Side-chain swaps in a minibinder against a TriTu family immunity protein

The target is a TriTu family immunity protein from Bacillales, possibly a single domain of it, and the binder is a helical miniprotein of 88 residues. All structures and outcomes here are computed predictions, not laboratory measurements.

Target sequence: MLTLLKEWLSQNEKKLEGLGIKLDDLTYSVEGSPDPSLSVDHVSDSSMGRITVWSSKKIDIEVIDFNTGDTKLYEQKEITDDFPNFDLLLENYVKNMQ

Starting design: MRKILRREIEEKIEEIERLIKSNRLSFEFKALIKRLLVIAEDEDPDDEDIKEIESLLKKVKEEANDGQEEIVELAEELLELVKEKVKQ

The two are predicted to dock like this:
Amino acid sequence: MLTLLKEWLSQNEKKLEGLGIKLDDLTYSVEGSPDPSLSVDHVSDSSMGRITVWSSKKIDIEVIDFNTGDTKLYEQKEITDDFPNFDLLLENYVKNMQ
Amino acid sequence: MRKILRREIEEKIEEIERLIKSNRLSFEFKALIKRLLVIAEDEDPDDEDIKEIESLLKKVKEEANDGQEEIVELAEELLELVKEKVKQ
């Protein structure tokens, strides 16, 4: 799950930058975590975003309006597929980060 | 003097940014801090900028956990530097 998200980020980096969405930070959970996670932060002129995935196939998606601090998007989901379509899972994330 | 104060502000911002990177912050807390830093980077701040930073800092203090006291202290120091810049 974590590697799949990282691969998606690498493949989409230029697309996201073309939309004004820049990578800010990438953080793995501590070594030895019972449920390892990867968190990815993005920034744009309008927003801050965070995607977190867990090895247990959970995903959290958050977007905050950078200028007001208001929440634009907040999703907590379970991923049912071993090979999810992140283009679909993150469609609303990318839309709200613009 | 103005050049020295600008450098002090820049150095304080860089110090806070290093702490943001080395610590896993809640998303909301990180957003408050980053917004505060953007306002503090303003080359020509005014009294409204000070009021906005003060408002953000109040929220930062309310949201801070144990172990985040250093970020709060640095943000308070940054506010005082911006106040000095406005006086000039």
């Amino acid at each position: 799950m974590l590697t799949l998200l990282k691969e998606w980020l690498s493949q989409n980096e230029k697309k996201l930058e073309g939309l004004g969405i820049k990578l800010d930070d990438l953080t793995y959970s501590v070594e030895g975590s019972p449920d390892p996670s990867l968190s990815v932060d993005h920034v744009s002129d309008s927003s801050m975003g965070r995607i977190t995935v867990w090895s247990s196939k959970k995903i959290d998606i958050e977007v905050i309006d950078f200028n007001t601090g208001d929440t634009k998007l907040y999703e907590q989901k379970e991923i049912t597929d071993d090979f999810p379509n992140f283009d679909l899972l993150l469609e609303n994330y990318v839309k709200n980060m613009q | 003097m103005r050049k020295i104060l600008r450098r002090e502000i820049e150095e304080k911002i860089e110090e806070i940014e290093r702490l943001i990177k080395s610590n896993r912050l809640s998303f909301e807390f990180k957003a408050l801090i980053k917004r505060l830093l953007v306002i503090a980077e303003d080359e020509d701040p005014d009294d409204e900028d000070i009021k906005e930073i003060e408002s953000l800092l109040k929220k930062v203090k309310e949201e801070a956990n144990d172990g985040q006291e250093e970020i709060v202290e640095l943000a308070e120091e940054l506010l005082e530097l911006v106040k000095e810049k406005v006086k000039q």

The starting design lays its second helix across the target's strands and neighbouring loops. Binder Phe27 rests on target Met48, Gly49, Arg50 and Glu62 through Ile64. Binder Lys30 forms salt bridges with target Asp24, Asp25 and Asp41, and binder Lys34 also pairs with Asp24. Both lysines, along with binder Ala31, lie against target Met48. Farther along, binder Lys34, Arg35 and Val38 meet target Phe66. In the loop before the helix, binder Arg24 touches target Thr27 and Ser39, and the backbone of binder Leu25 hydrogen-bonds to target Arg50.

The first candidate carries R35G, and the predicted effect is positive. Binder Arg35 packs against target Phe66 and Thr68 and hydrogen-bonds to the Asn67 backbone, whereas glycine only grazes Phe66. The binder shifts, giving up its loop contacts with target Thr27, Ser39 and Arg50. In exchange, binder Glu28 reaches target Ile64, binder Leu32 reaches target Gly69, and binder Lys59 hydrogen-bonds to the target Thr68 backbone. Removing the long side chain probably lets the helix settle differently against this target loop. The candidate becomes the best design so far.

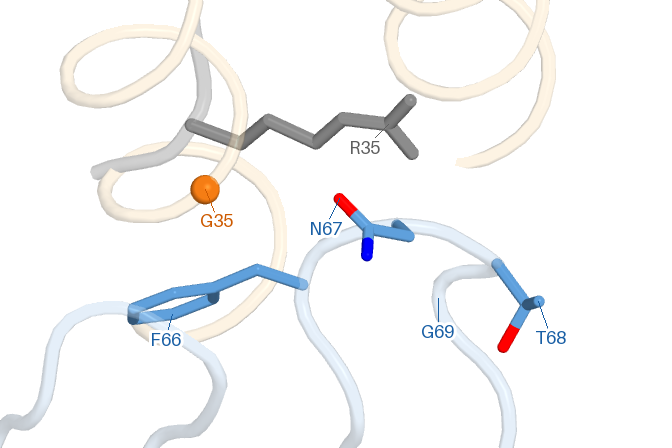
R35G near target Phe66, Asn67, Thr68 and Gly69, with the old side chain in gray, the new one in orange and target residues in blue. These views use one predicted model apiece and draw its polar contacts as dashes; some don't hold up in repeat predictions, and the text doesn't count them.

K30A, made on that design, is predicted to impair binding severely. Binder Lys30 sets its positive charge among target Asp24, Asp25 and Asp41 and lays its carbon chain on Met48. Alanine has neither the charge nor the reach, and the prediction no longer places the binder with confidence. The acidic cluster appears to need a positive partner.

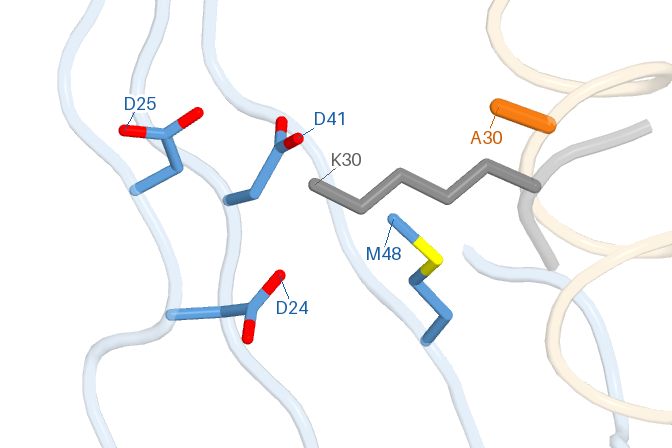
K30A with target Asp24, Asp25, Asp41 and Met48.

With A31M, the candidate ranks far worse. Binder Ala31 nestles against target Met48 and Ile64, and with methionine no reliable binding arrangement emerges. A greasy side chain matches those neighbours chemically, so the likely trouble is its size.

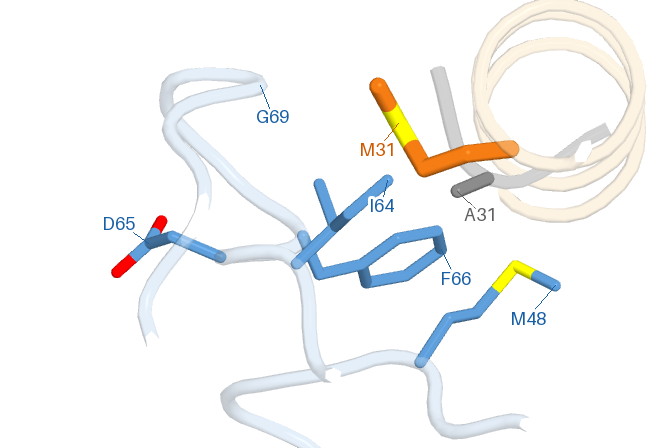
A31M among target Met48, Ile64, Asp65, Phe66 and Gly69.

The predicted effect of K30N is strongly negative. Asparagine can form hydrogen bonds, but it is short and neutral, and the binder's position again becomes uncertain. Together with the alanine result, this suggests that polarity alone cannot replace the lysine's salt bridges to the three target aspartates.

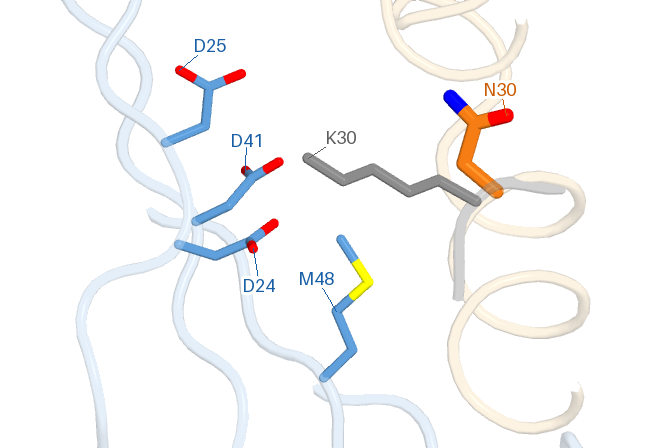
K30N facing target Asp24, Asp25, Asp41 and Met48.

L32A is predicted to diminish binding. Binder Leu32 covers target Gly69, while alanine keeps no lasting contact. Binder Val38 also leaves target Phe66, and binder Lys59 loses its hydrogen bond to the target Thr68 backbone. Because a target glycine offers no side chain, the binder presumably has to supply the bulk that fills this spot.

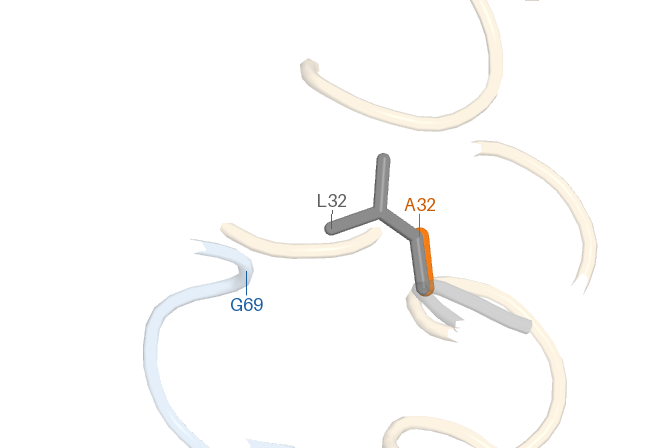
L32A opposite target Gly69.

Next comes A31E, which ranks much worse. In place of the methyl group tucked against target Met48 and Ile64 there is a longer, charged side chain, and no dependable complex is predicted. Crowding and the cost of burying a carboxylate among nonpolar residues could both contribute.

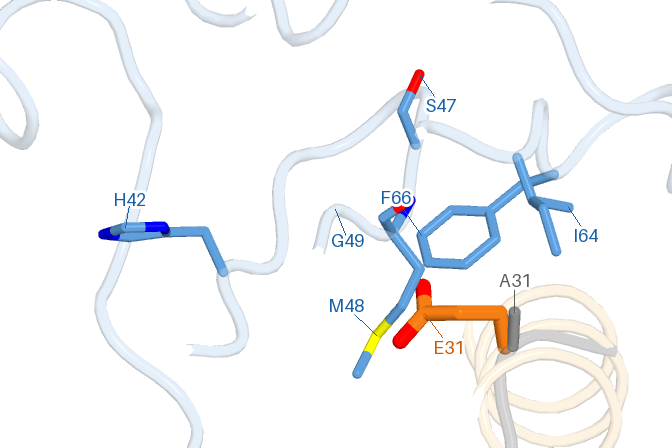
A31E laid onto the earlier design's pose, with target His42, Ser47, Met48, Gly49, Ile64 and Phe66.

For K59Y, on the binder's third helix, the predicted effect is negative. Binder Lys59 hydrogen-bonds to the target Thr68 backbone and forms a salt bridge with Asp70. Tyrosine merely brushes Thr68, and the contacts of binder Leu32 with target Gly69 and binder Val38 with target Phe66 disappear too. A flexible, positive side chain seems to suit this loop better than a neutral ring.

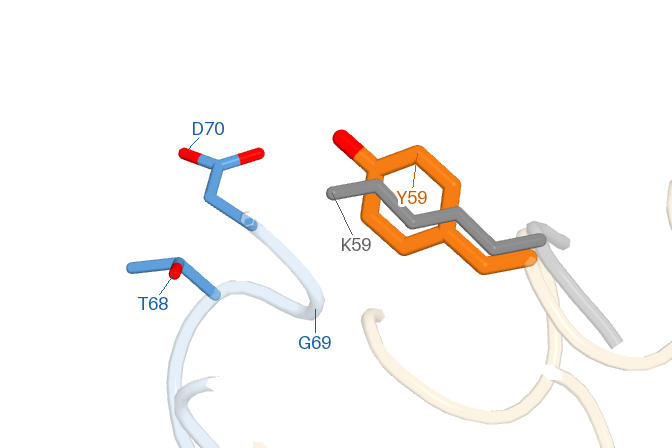
K59Y beside target Thr68, Gly69 and Asp70.

E17K, a charge reversal on the first helix, ranks worse than the best design so far. Neither glutamate nor lysine holds a contact with the target here, although binder Val38 slips off target Phe66. The contacts do not show why such a remote swap matters.

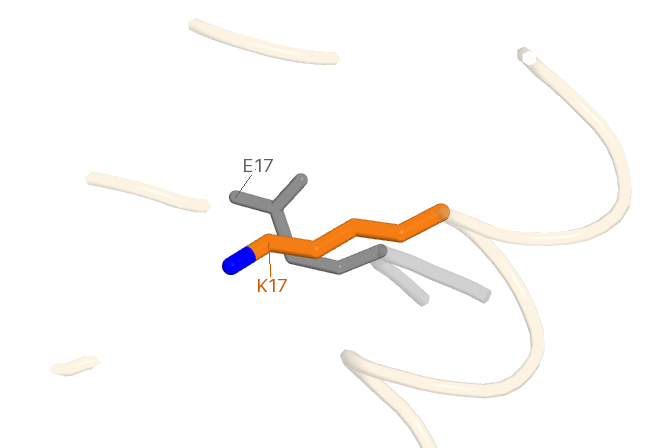
E17K, with no target residue near enough to be drawn.

E52S is predicted to boost binding greatly. At this third-helix position, glutamate and serine both only skim target Asn67. The visible gain lies elsewhere, as binder Val38 now packs against target Asp45. Removing a negative charge may help against an acidic target surface, but the contacts explain little of so large a change. E52S joins R35G in the best design so far.

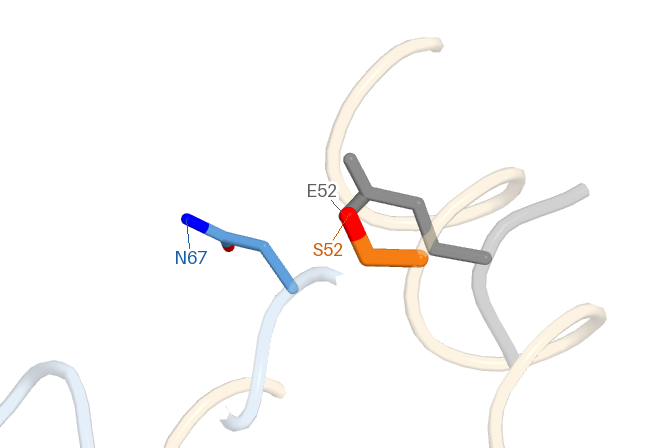
E52S near target Asn67.

On this new background, A31V has a strongly negative predicted effect. Valine keeps the alanine's contacts with target Met48 and Ile64 and adds Phe66. However, binder Leu32 comes off target Gly69, binder Val38 off target Asp45, and binder Leu56 off target Phe66. The branched side chain probably props the helix away from the target, so a local gain costs packing elsewhere.

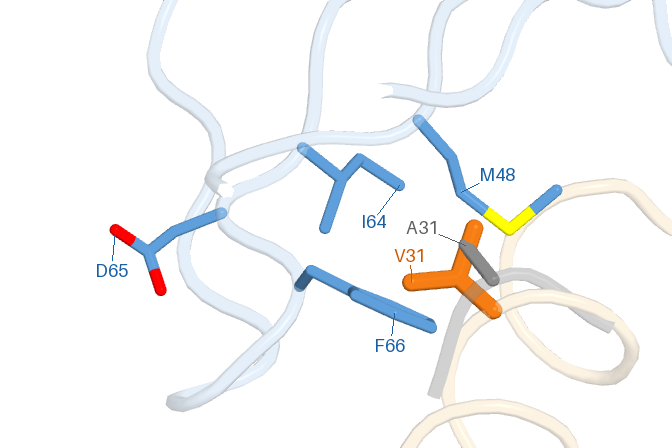
A31V with target Met48, Ile64, Asp65 and Phe66.

The G35S candidate ranks far worse. Binder Gly35 sits just within reach of target Phe66, and with serine the prediction cannot settle on a placement. The much larger arginine was accommodated in the starting design, but with the binder seated differently. The shifted arrangement may leave no room for even a small side chain.

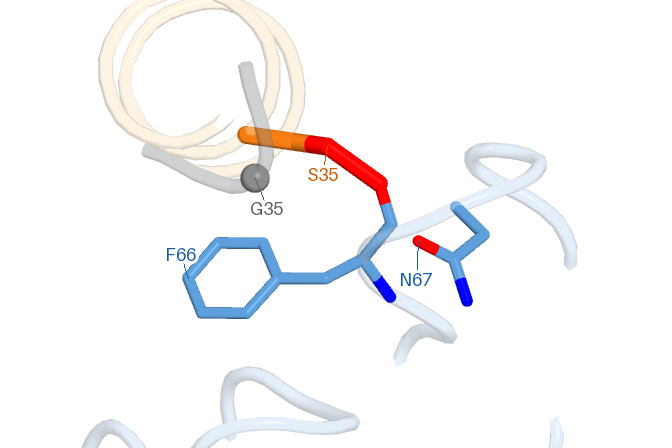
G35S next to target Phe66 and Asn67.

F27L is predicted to impair binding heavily. Binder Phe27 spans target Asp41, Met48, Gly49, Arg50, Glu62 and Ile64, and leucine reaches all of these except Asp41. Binder Ala31 also loses target Met48 and Ile64, and binder Leu32 loses target Gly69. Binder Arg24 regains hydrogen bonds to the target, at Thr27 and Ser39, but comes close to the like charge of target Arg50. The broad, flat ring probably fills the surface over Gly49 in a way that seats the rest of the helix.

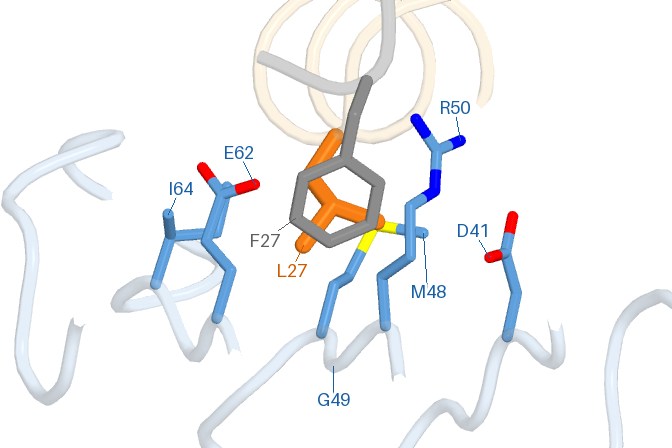
F27L over target Asp41, Met48, Gly49, Arg50, Glu62 and Ile64.

With K34H, the predicted effect is sharply negative. Binder Lys34 pairs with target Asp24 and packs along Met48, whereas the histidine variant has no trustworthy docked position. Histidine is shorter, stiffer and mostly uncharged at neutral pH, so it is unlikely to do both jobs.

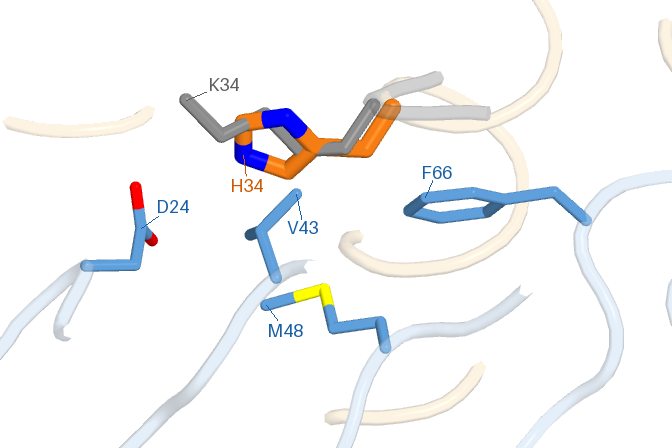
K34H among target Asp24, Val43, Met48 and Phe66.

K34A, at the same position, ranks far worse as well. This binder stays docked, with alanine against target Met48 and Phe66, but the salt bridge to Asp24 is gone and binder Val38 no longer meets target Asp45. Both replacements point to the lysine's charge and reach as qualities that nonpolar packing cannot make up for.

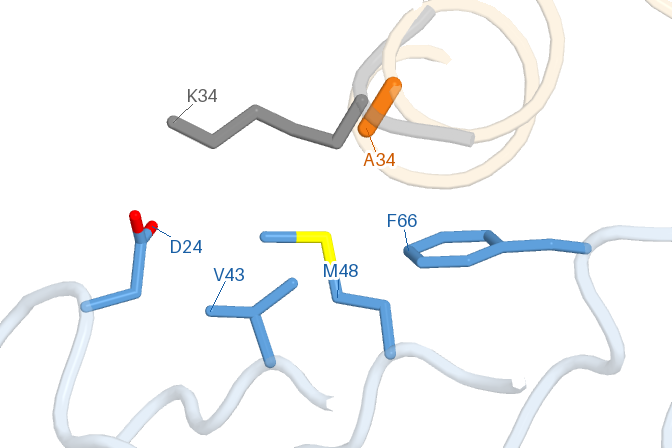
K34A among target Asp24, Val43, Met48 and Phe66.

The swap V38F is predicted to diminish binding. Phenylalanine touches target Asp45 and Phe66 just as valine does. Elsewhere, binder Phe27 loses target Asp41, binder Leu56 loses target Phe66, and binder Lys59 loses its packing on target Gly69. The larger ring seems to nudge the binder out of place without finding a new partner.

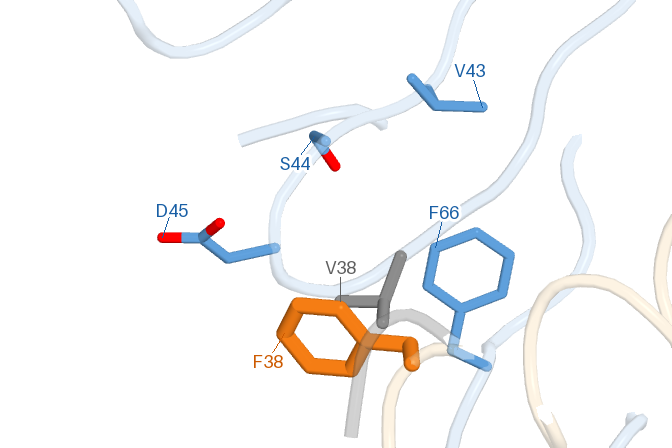
V38F beside target Val43, Ser44, Asp45 and Phe66.

A31G has a negative predicted effect, though a milder one than the larger replacements at this position. Where alanine packs on target Met48 and Ile64, glycine makes only glancing contact with them and with Phe66, and binder Phe27 loses target Asp41. Glycine likely leaves a small gap, and it also tends to destabilize helices. Of the residues tried, alanine fits best.

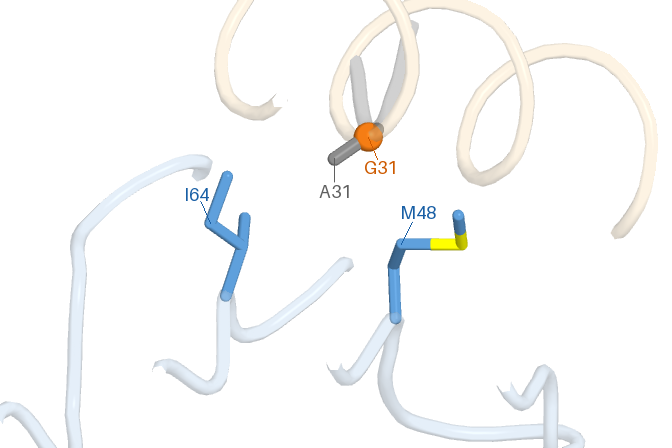
A31G opposite target Met48 and Ile64.

S55N is predicted to improve binding. Binder Ser55, on the third helix, scarcely reaches target Thr68, while asparagine hydrogen-bonds to that residue's backbone. The slightly longer amide plausibly bridges a gap that the hydroxyl cannot, and the other contacts hold. The best design so far now carries R35G, E52S and S55N.

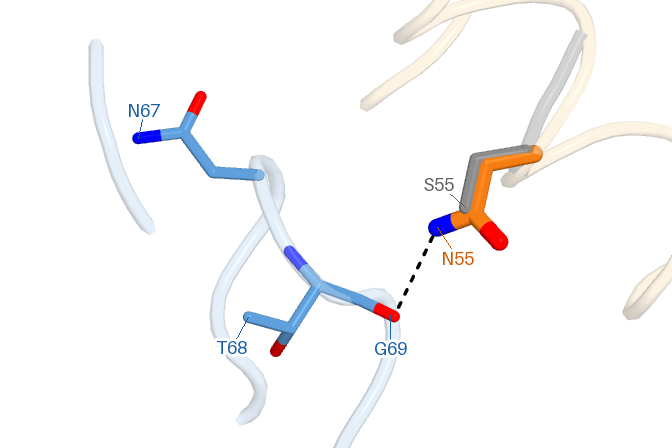
S55N alongside target Asn67, Thr68 and Gly69.

A31V, tried on this updated design, ranks far worse. Valine again adds target Phe66 to the Met48 and Ile64 contacts, and binder Lys34 also picks up Phe66. But binder Val38 leaves target Asp45, binder Leu56 leaves target Phe66, and binder Asn55 loses its new hydrogen bond. The repeated result supports the inference that extra bulk here disturbs the fit of both helices.

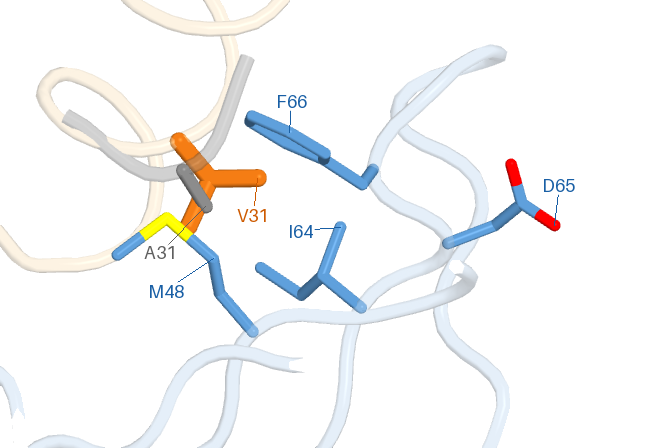
A31V against target Met48, Ile64, Asp65 and Phe66.

The best design overall combines R35G, E52S and S55N. It ranks far better than the starting design, and its interface is predicted with confidence.

Final design: MRKILRREIEEKIEEIERLIKSNRLSFEFKALIKGLLVIAEDEDPDDEDIKSIENLLKKVKEEANDGQEEIVELAEELLELVKEKVKQ

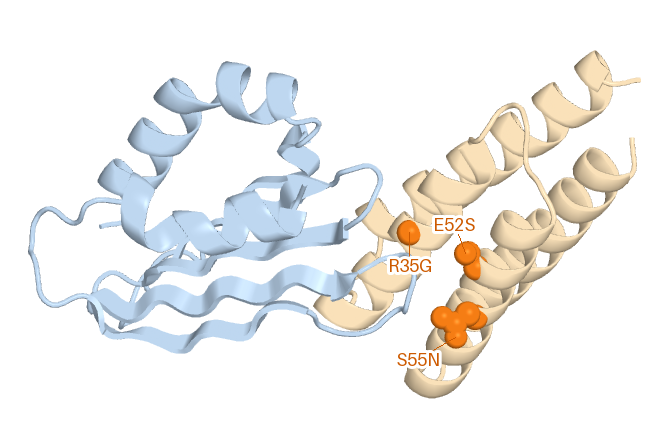
The whole final complex, with the target in pale blue, the binder in pale orange and side chains that differ from the start as orange spheres.

Against this target, the predictions favor a binder whose second helix lies close over Met48 and Ile64 and brings positive charge to the acidic patch beside them. That means an aromatic ring at binder position 27, over target Gly49, and lysines at binder positions 30 and 34, the first facing target Asp24, Asp25 and Asp41 and the second facing Asp24. The close fit calls for alanine at binder position 31, glycine at 35 and a compact valine at 38, with leucine at 32 covering target Gly69.

On the binder's third helix, the predictions favor Asn55 for bonding to the target Thr68 backbone and Lys59 for pairing with target Asp70, while binder Leu56 rests on target Phe66. They also prefer serine to glutamate at binder position 52, for reasons that remain unclear. They disfavor neutral replacements for the interface lysines, smaller side chains at binder positions 27 and 32, lysine at 17, any tested departure from alanine at 31, and added bulk at 35 or 38.